# Side-chain replacements in a minibinder against a Nocardia flavodoxin domain-containing protein

The starting design was an 85-residue minibinder of helices and strands, with no well-defined position on its target, a flavodoxin domain-containing protein from Nocardia. All structures and binding outcomes described here were computed, not measured.

Target sequence: MTFDNDDRAQHTVLIVYASAAGSTAQIAEFMAQRMRDKQLHVRVEPVDRAPDPGSYEAVVLGSAIHNGQFLPGFADYVRRYAASLKQRPSWLFSIGMGPALRGPVGAVFKRITPPAVTECRTMAGSRGYRAFAGVVPRPPDLRTRLLVRLFGCPFGDLRDWAAITAWTDDITAAVENTSPATRFPAAERPHD

Starting binder sequence: GDDEVFAILKRFFDKAGTAKAVIQTLRDLGYDHPAMALEAAVELGIKAVELTFFEEDEDATVRAVLEFLPNGDPDNPPLRLRRIN

Co-folded model of the target and the binder:
């Protein structure tokens, strides 16, 4: 008698991230651990070592955004595996200072979706998208700090772990509520 | 203090003059998201933005209005910073 992974209601999630300074990597690892605590089987990889998503039931994709663009290898990964990503549920997140912008400038920015985000969502067929704040370095020059703060840019570790947790739990629930096919290696799945 | 912080900022806007100049300064400093937000504000035709910000190192809290002035190029309006109580 063999007790295999199918009998344990196994869920297989791949988290792929691109990180420059480490804050995105820490968010991805946190999400992975949160999902594992809820009994999902999760693999987390930086984009340069990330596998073909085709053998995973669900995918979470995330990257820092600089100058309105995802980091270089991230967009290439999504494009390379677009067909496979479209055949399974996926979620996209971005890390940048936009969600941390305060006041009326921040309100204007929240009405904008960067074209890079729209492009990646379309290529991957992502079910959801969320922008999170990251770690924003404090400029040493007073004049620069004043100018940047005038436009509502705070400094420091701006990560909203409560928001990240809630979003991660939403993804977990979506994965767990998928049809019985989610108990087997990557196969045809219904959308919600 | 409040007066000194406002004076630094007002001098900057008096010298820079226009939305495109401020946008470019923000990008040159590596702050793309505020630059994109200011760009969007111009495109949306926003006329003024009230700002409240805090600077701990200078023990300052400043309230101001950033005005997008109607004279000149509507794609590159002059900007003026005006203090409020």
């Amino acid at each position: 008698m063999t007790f295999d992974n199918d009998d344990r209601a196994q869920h297989t999630v791949l988290i792929v991230y691109a990180s420059a300074a480490g804050s995105t990597a820490q968010i991805a690892e946190f999400m992975a651990q949160r999902m594992r605590d809820k009994q999902l089987h999760v693999r987390v990889e930086p984009v340069d070592r990330a596998p073909d998503p085709g053998s995973y039931e669900a995918v979470v994709l995330g990257s820092a955004i600089h100058n309105g663009q995802f980091l270089p290898g991230f967009a290439d990964y999504v494009r390379r595996y677009a067909a496979s990503l479209k055949q399974r549920p996926s979620w996209l997140f971005s890390i940048g200072m936009g969600p941390a912008l305060r006041g009326p400038v921040g309100a204007v920015f929240k009405r904008i979706t960067p074209p890079a985000v729209t492009e990646c969502r379309t290529m991957a067929g992502s079910r959801g998208y969320r922008a999170f704040a990251g770690v924003v370095p404090r400029p040493p020059d007073l004049r620069t700090r004043l100018l940047v703060r005038l436009f509502g840019c705070p400094f420091g570790d701006l990560r909203d772990w409560a928001a990240i947790t809630a979003w991660t739990d939403d993804i977990t629930a979506a994965v767990e509520n998928t049809s019985p096919a989610t108990r087997f290696p990557a196969a045809e799945r219904p959308h919600d | 203090g409040d007066d000194e912080v406002f004076a630094i900022l007002k001098r900057f806007f008096d010298k820079a003059g226009t939305a495109k100049a401020v946008i470019q300064t923000l990008r040159d400093l590596g702050y793309d998201h505020p630059a994109m937000a200011l760009e969007a504000a111009v495109e949306l035709g926003i006329k003024a933005v009230e700002l409240t910000f805090f600077e701990e190192d200078e023990d300052a809290t400043v309230r101001a209005v950033l005005e997008f002035l109607p004279n000149g190029d509507p794609d590159n309006p002059p900007l003026r910073l005006r203090r409020i109580n």

Each round compared a variant with the parent, the best design up to that point. All replacements were in the binder.

## Round 1: E55Y

E55, in the first strand, had no assignable target partner. Replacing it with tyrosine was predicted to make the design bind worse. An aromatic ring took the place of a negative charge, but the placement remained too uncertain to explain the loss.

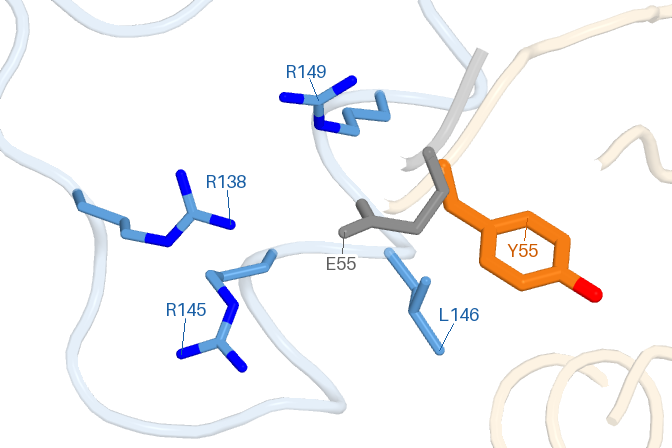
E55Y with target R138, R145, L146 and R149, showing the old side chain in gray, the new in orange and target residues in blue. The close-ups each come from a single predicted structure, whose polar contacts are dashed; the description keeps to bonds found in a majority of the models.

## Round 2: L26I

L26, in the second helix, became isoleucine. The predicted outcome was a loss of affinity. No reliable interface emerged, although isoleucine, which branches next to the backbone, may have suited the helix less well.

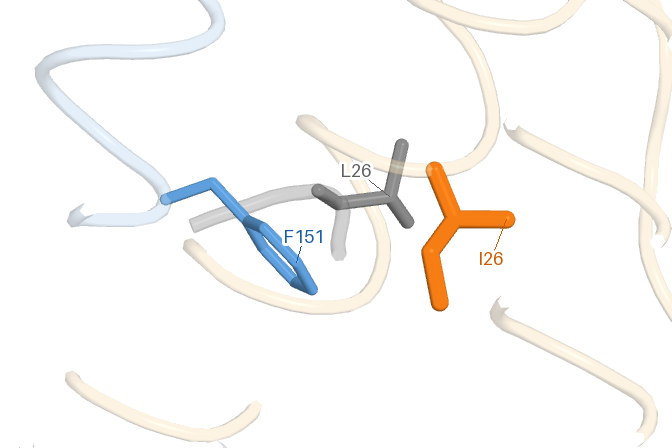
L26I with target F151, the parent overlaid on the variant's pose.

## Round 3: A37L

The small A37 of the third helix was enlarged to leucine. The variant's modelled binding underperformed the parent's. Crowding was a possible cause, but there was no settled complex in which to check it.

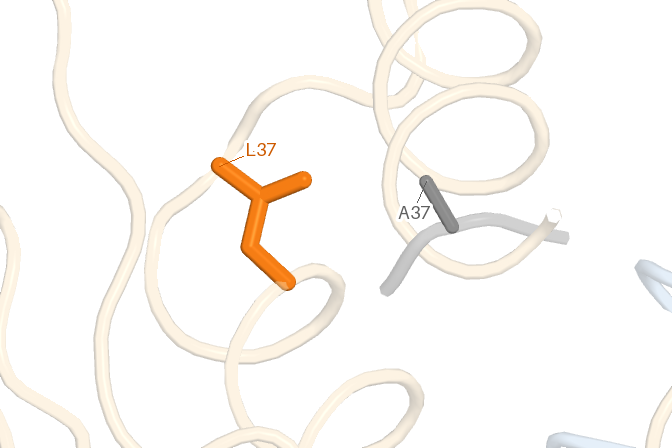
A37L, the parent overlaid on the variant's pose, with no target residue close enough to draw.

## Round 4: F54P

F54, in the first strand, became proline. With this replacement, the complex was expected to be about as stable as before, and the parent was kept. Losing the aromatic ring and the backbone NH perhaps mattered little while the binder lacked a defined site.

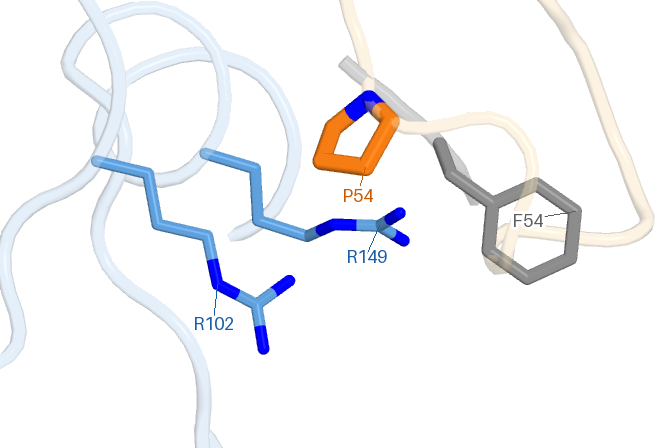
F54P with target R102 and R149.

## Round 5: L81H

L81, in the third strand, gave way to the more polar histidine. For this variant, predicted affinity declined. Docking stayed ambiguous, so contacts offered no explanation.

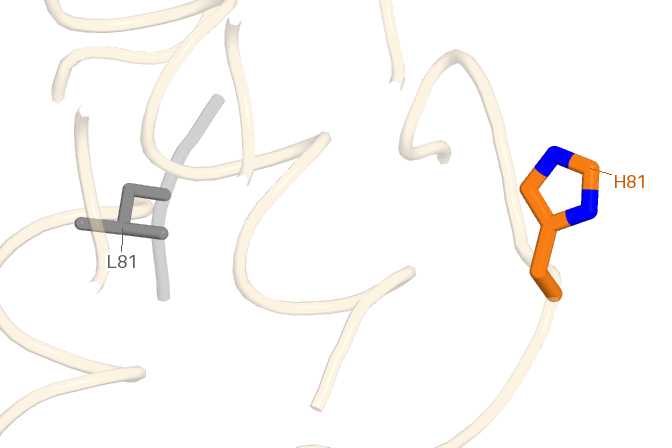
L81H, the parent overlaid on the variant's pose, with no target residue nearby.

## Round 6: D57W

The loop residue D57 was exchanged for tryptophan. This made the design bind worse in the prediction. A small acid had become a bulky aromatic, but the unresolved interface could not show whether charge or size mattered.

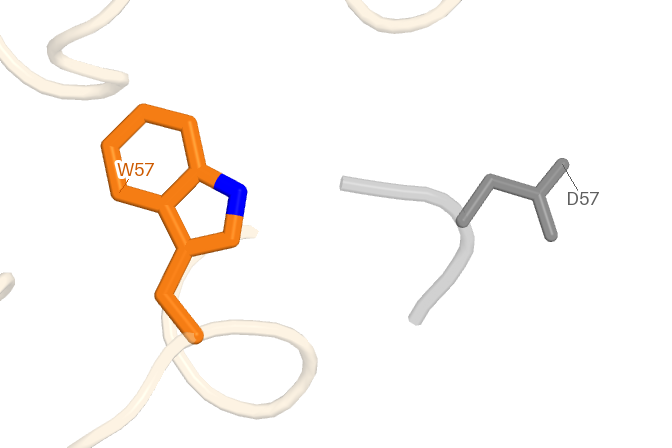
D57W, the parent overlaid on the variant's pose, with no target residue in drawing range.

## Round 7: E55L

E55 of the first strand was replaced again, now by leucine. The predicted outcome was essentially unchanged affinity, still without a definite placement, and the parent stayed. Leucine also removed the charge, so the earlier penalty probably owed more to tyrosine itself.

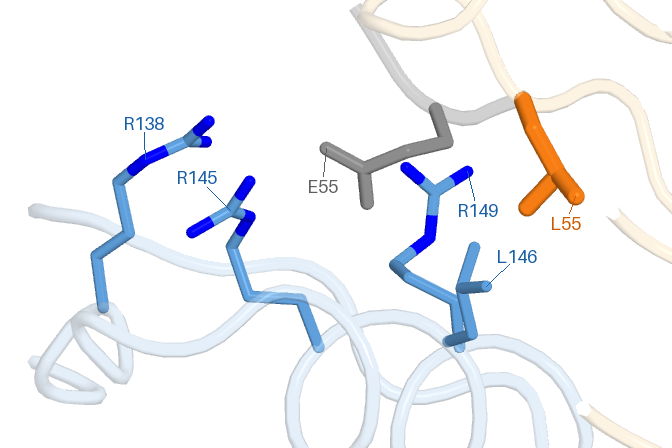
E55L with target R138, R145, L146 and R149.

## Round 8: V22F

V22, in the second helix, became phenylalanine. The variant's computed binding fell short of the parent's. The larger ring may have strained local packing, though no dependable contacts supported that reading.

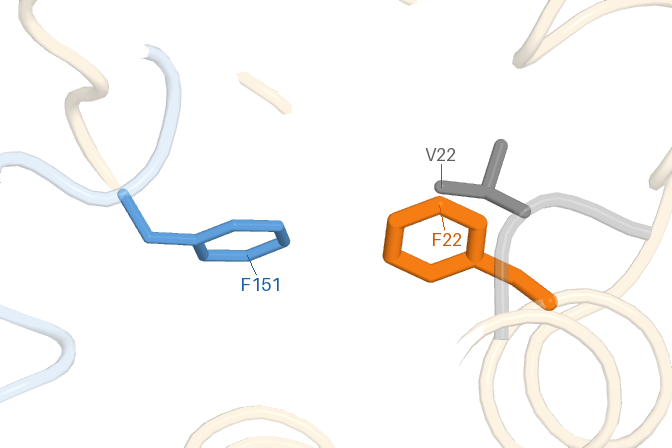
V22F with target F151.

## Round 9: F53L/D57L

F53 in the first strand and D57 in the loop both became leucine. With the pair in place, the complex was expected to be less stable. Its geometry remained uncertain, and neither replacement could be blamed separately.

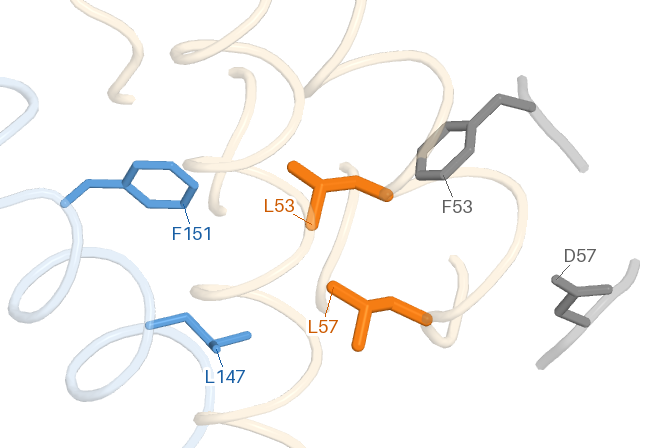
F53L/D57L with target L147 and F151, the parent overlaid on the variant's pose.

## Round 10: H33D/L51Y

H33 in the third helix became aspartate, and L51 in the first strand became tyrosine; neither had established contacts. For this variant, predicted affinity improved greatly, and it became the parent.

The binder now occupied a defined site. D33 hydrogen-bonded to the backbone of target M97 and G98 and rested against them and F109. Y51 lay against target P104, V105 and L150. A carboxylate readily accepts hydrogen bonds from a loop's exposed NH groups, while an aromatic ring can cover nonpolar surface. Both plausibly helped, but this round could not divide the credit.

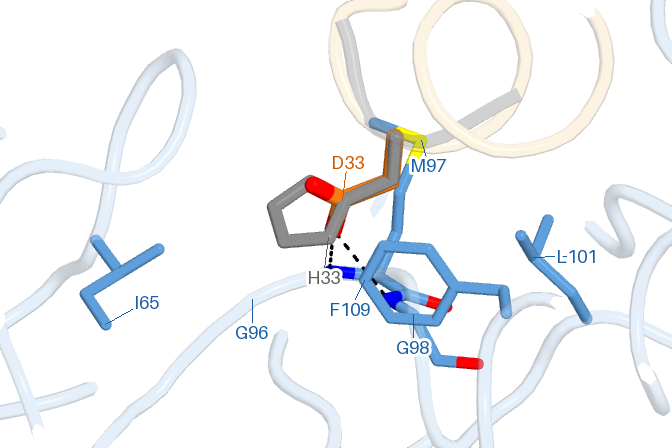
H33D with target I65, G96, M97, G98, L101 and F109.

## Round 11: L66I

L66, in the second strand, touched target F151. Changing it to isoleucine was predicted to make the design bind far better, and the replacement was carried forward.

I66 reached target L150 as well as F151. Elsewhere, binder D32 and Y51 gained hydrogen bonds to the backbone of target G68 and R102, respectively. Binder I8 lost contact with target L142, and Y31 with target P139 and C153. Isoleucine favors strands, and its shape may have seated the binder better against this hydrophobic patch.

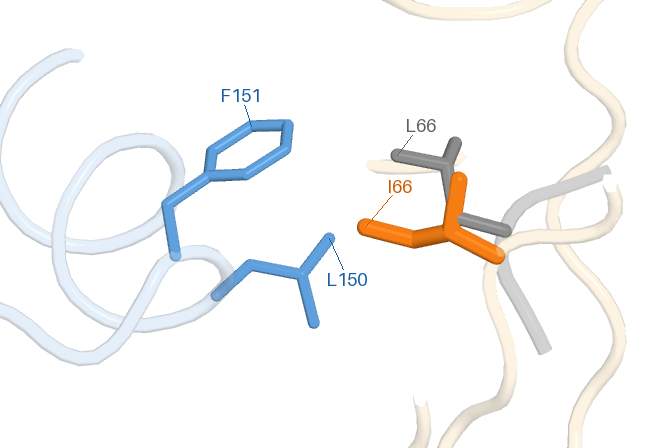
L66I with target L150 and F151.

## Round 12: A41L

A41, in the third helix, only grazed target V108 and was replaced by leucine. The predicted outcome was a large loss of affinity. The binder no longer docked convincingly, suggesting that there was no room for the larger side chain.

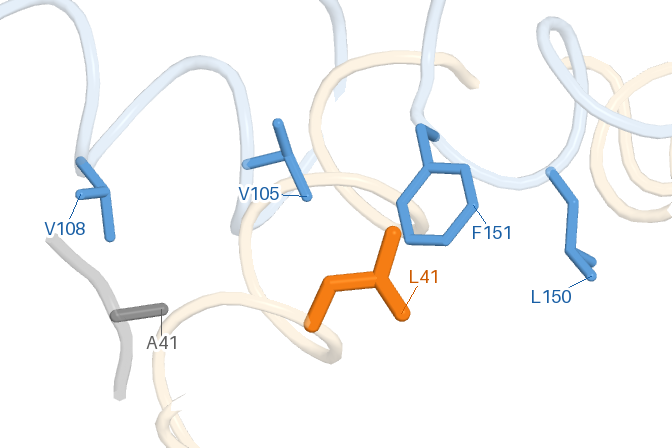
A41L with target V105, V108, L150 and F151, the variant overlaid on the parent's pose.

## Round 13: L9F/D57I

L9, in the first helix, lay against target L146 and L150, while loop residue D57 formed salt bridges with target R138 and R145. They became phenylalanine and isoleucine, respectively. The variant's modelled binding fell far below the parent's.

F9 kept the same partners, but I57 merely brushed the arginines. Binder Y51 also lost its hydrogen bonds to the backbone of target R102 and V105. New contacts, including a salt bridge from binder E55 to target R149, did not compensate. Lost charge pairing was a likely cause, although the bulkier F9 could have contributed.

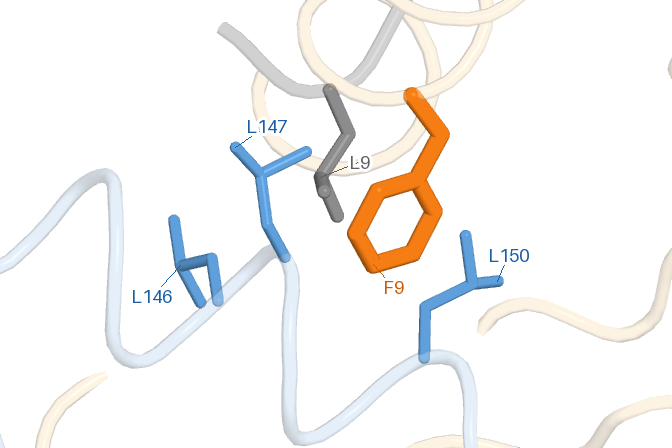
L9F with target L146, L147 and L150.

## Round 14: Y51L

Y51, in the first strand, hydrogen-bonded to the backbone of target R102 and V105 and nestled against target residues R102 to V105 and L150 to G152. With leucine restored here, the complex was expected to be less stable.

L51 retained contact only with target P104 and L150. This reversal isolated a contribution from tyrosine, probably because its ring filled the site while its hydroxyl engaged the backbone.

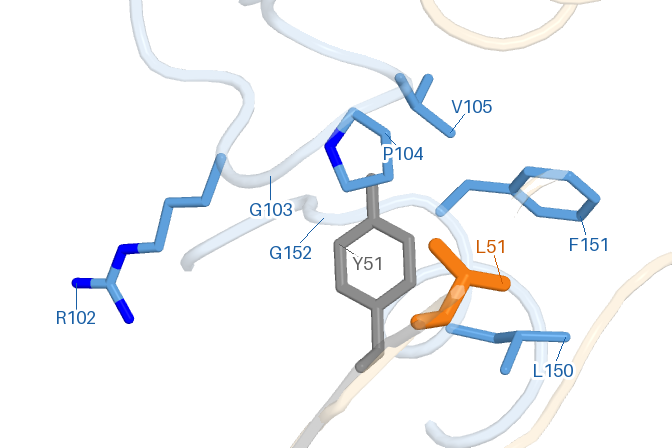
Y51L with target R102 to V105 and L150 to G152.

## Round 15: F53V/F54Y

In the first strand, F53 covered target L146, R149 and L150, and the backbone of F54 hydrogen-bonded to target R149. They became valine and tyrosine, respectively. For this variant, predicted affinity declined.

Y54 preserved the backbone bond, whereas V53 no longer reached target L146. Reduced hydrophobic coverage at position 53 was the simpler explanation, though the replacements were not tested separately.

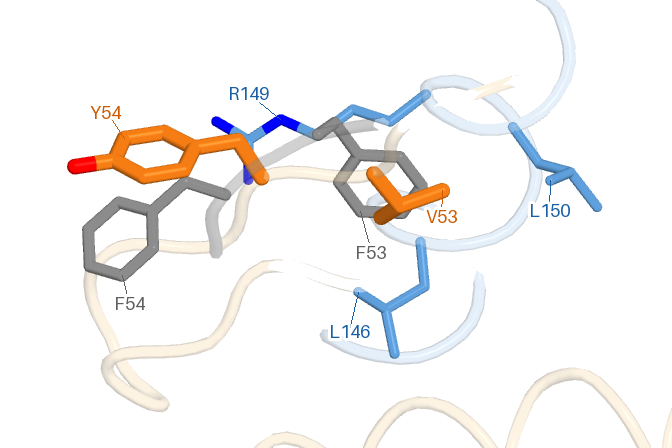
F53V/F54Y with target L146, R149 and L150.

## The final design and the target's preferences

The best design carried H33D/L51Y/L66I. It was predicted to bind far better than the start, through a confidently modelled interface.

Final binder sequence: GDDEVFAILKRFFDKAGTAKAVIQTLRDLGYDDPAMALEAAVELGIKAVEYTFFEEDEDATVRAVIEFLPNGDPDNPPLRLRRIN

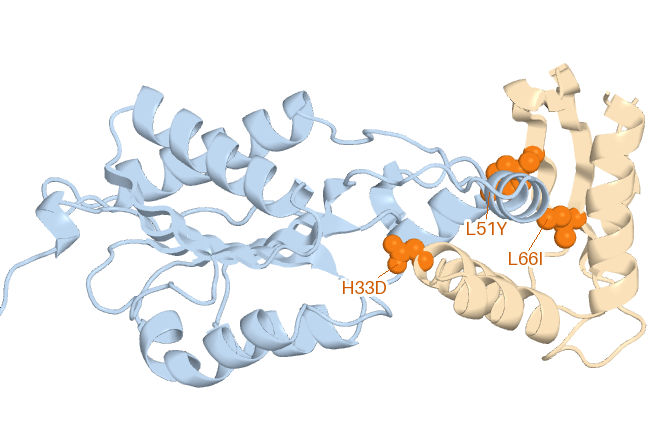
The final complex, with the target pale blue, the binder pale orange and the H33D/L51Y/L66I side chains as orange spheres.

The predictions favor a hydrophobic face around the target helix bearing L146, L147, L150 and F151. Binder L9, F13, V22, L26, F53 and I66 helped supply it. Shape mattered as well as hydrophobicity, since isoleucine at position 66 far outranked leucine.

Around that face, the predictions favor specific polar partners: tyrosine at position 51 for the backbone of target R102 and V105, aspartate at 33 for the backbone of target M97 and G98, and acids at 55 and 57 for target R138 and R145. A single replacement supported the tyrosine, whereas the case for the acids rested mainly on modelled contacts and paired replacements.

The predictions argue against adding bulk at position 41 or returning 51 to leucine and, less conclusively, against shrinking the aromatic side chain at 53 or making 57 hydrophobic.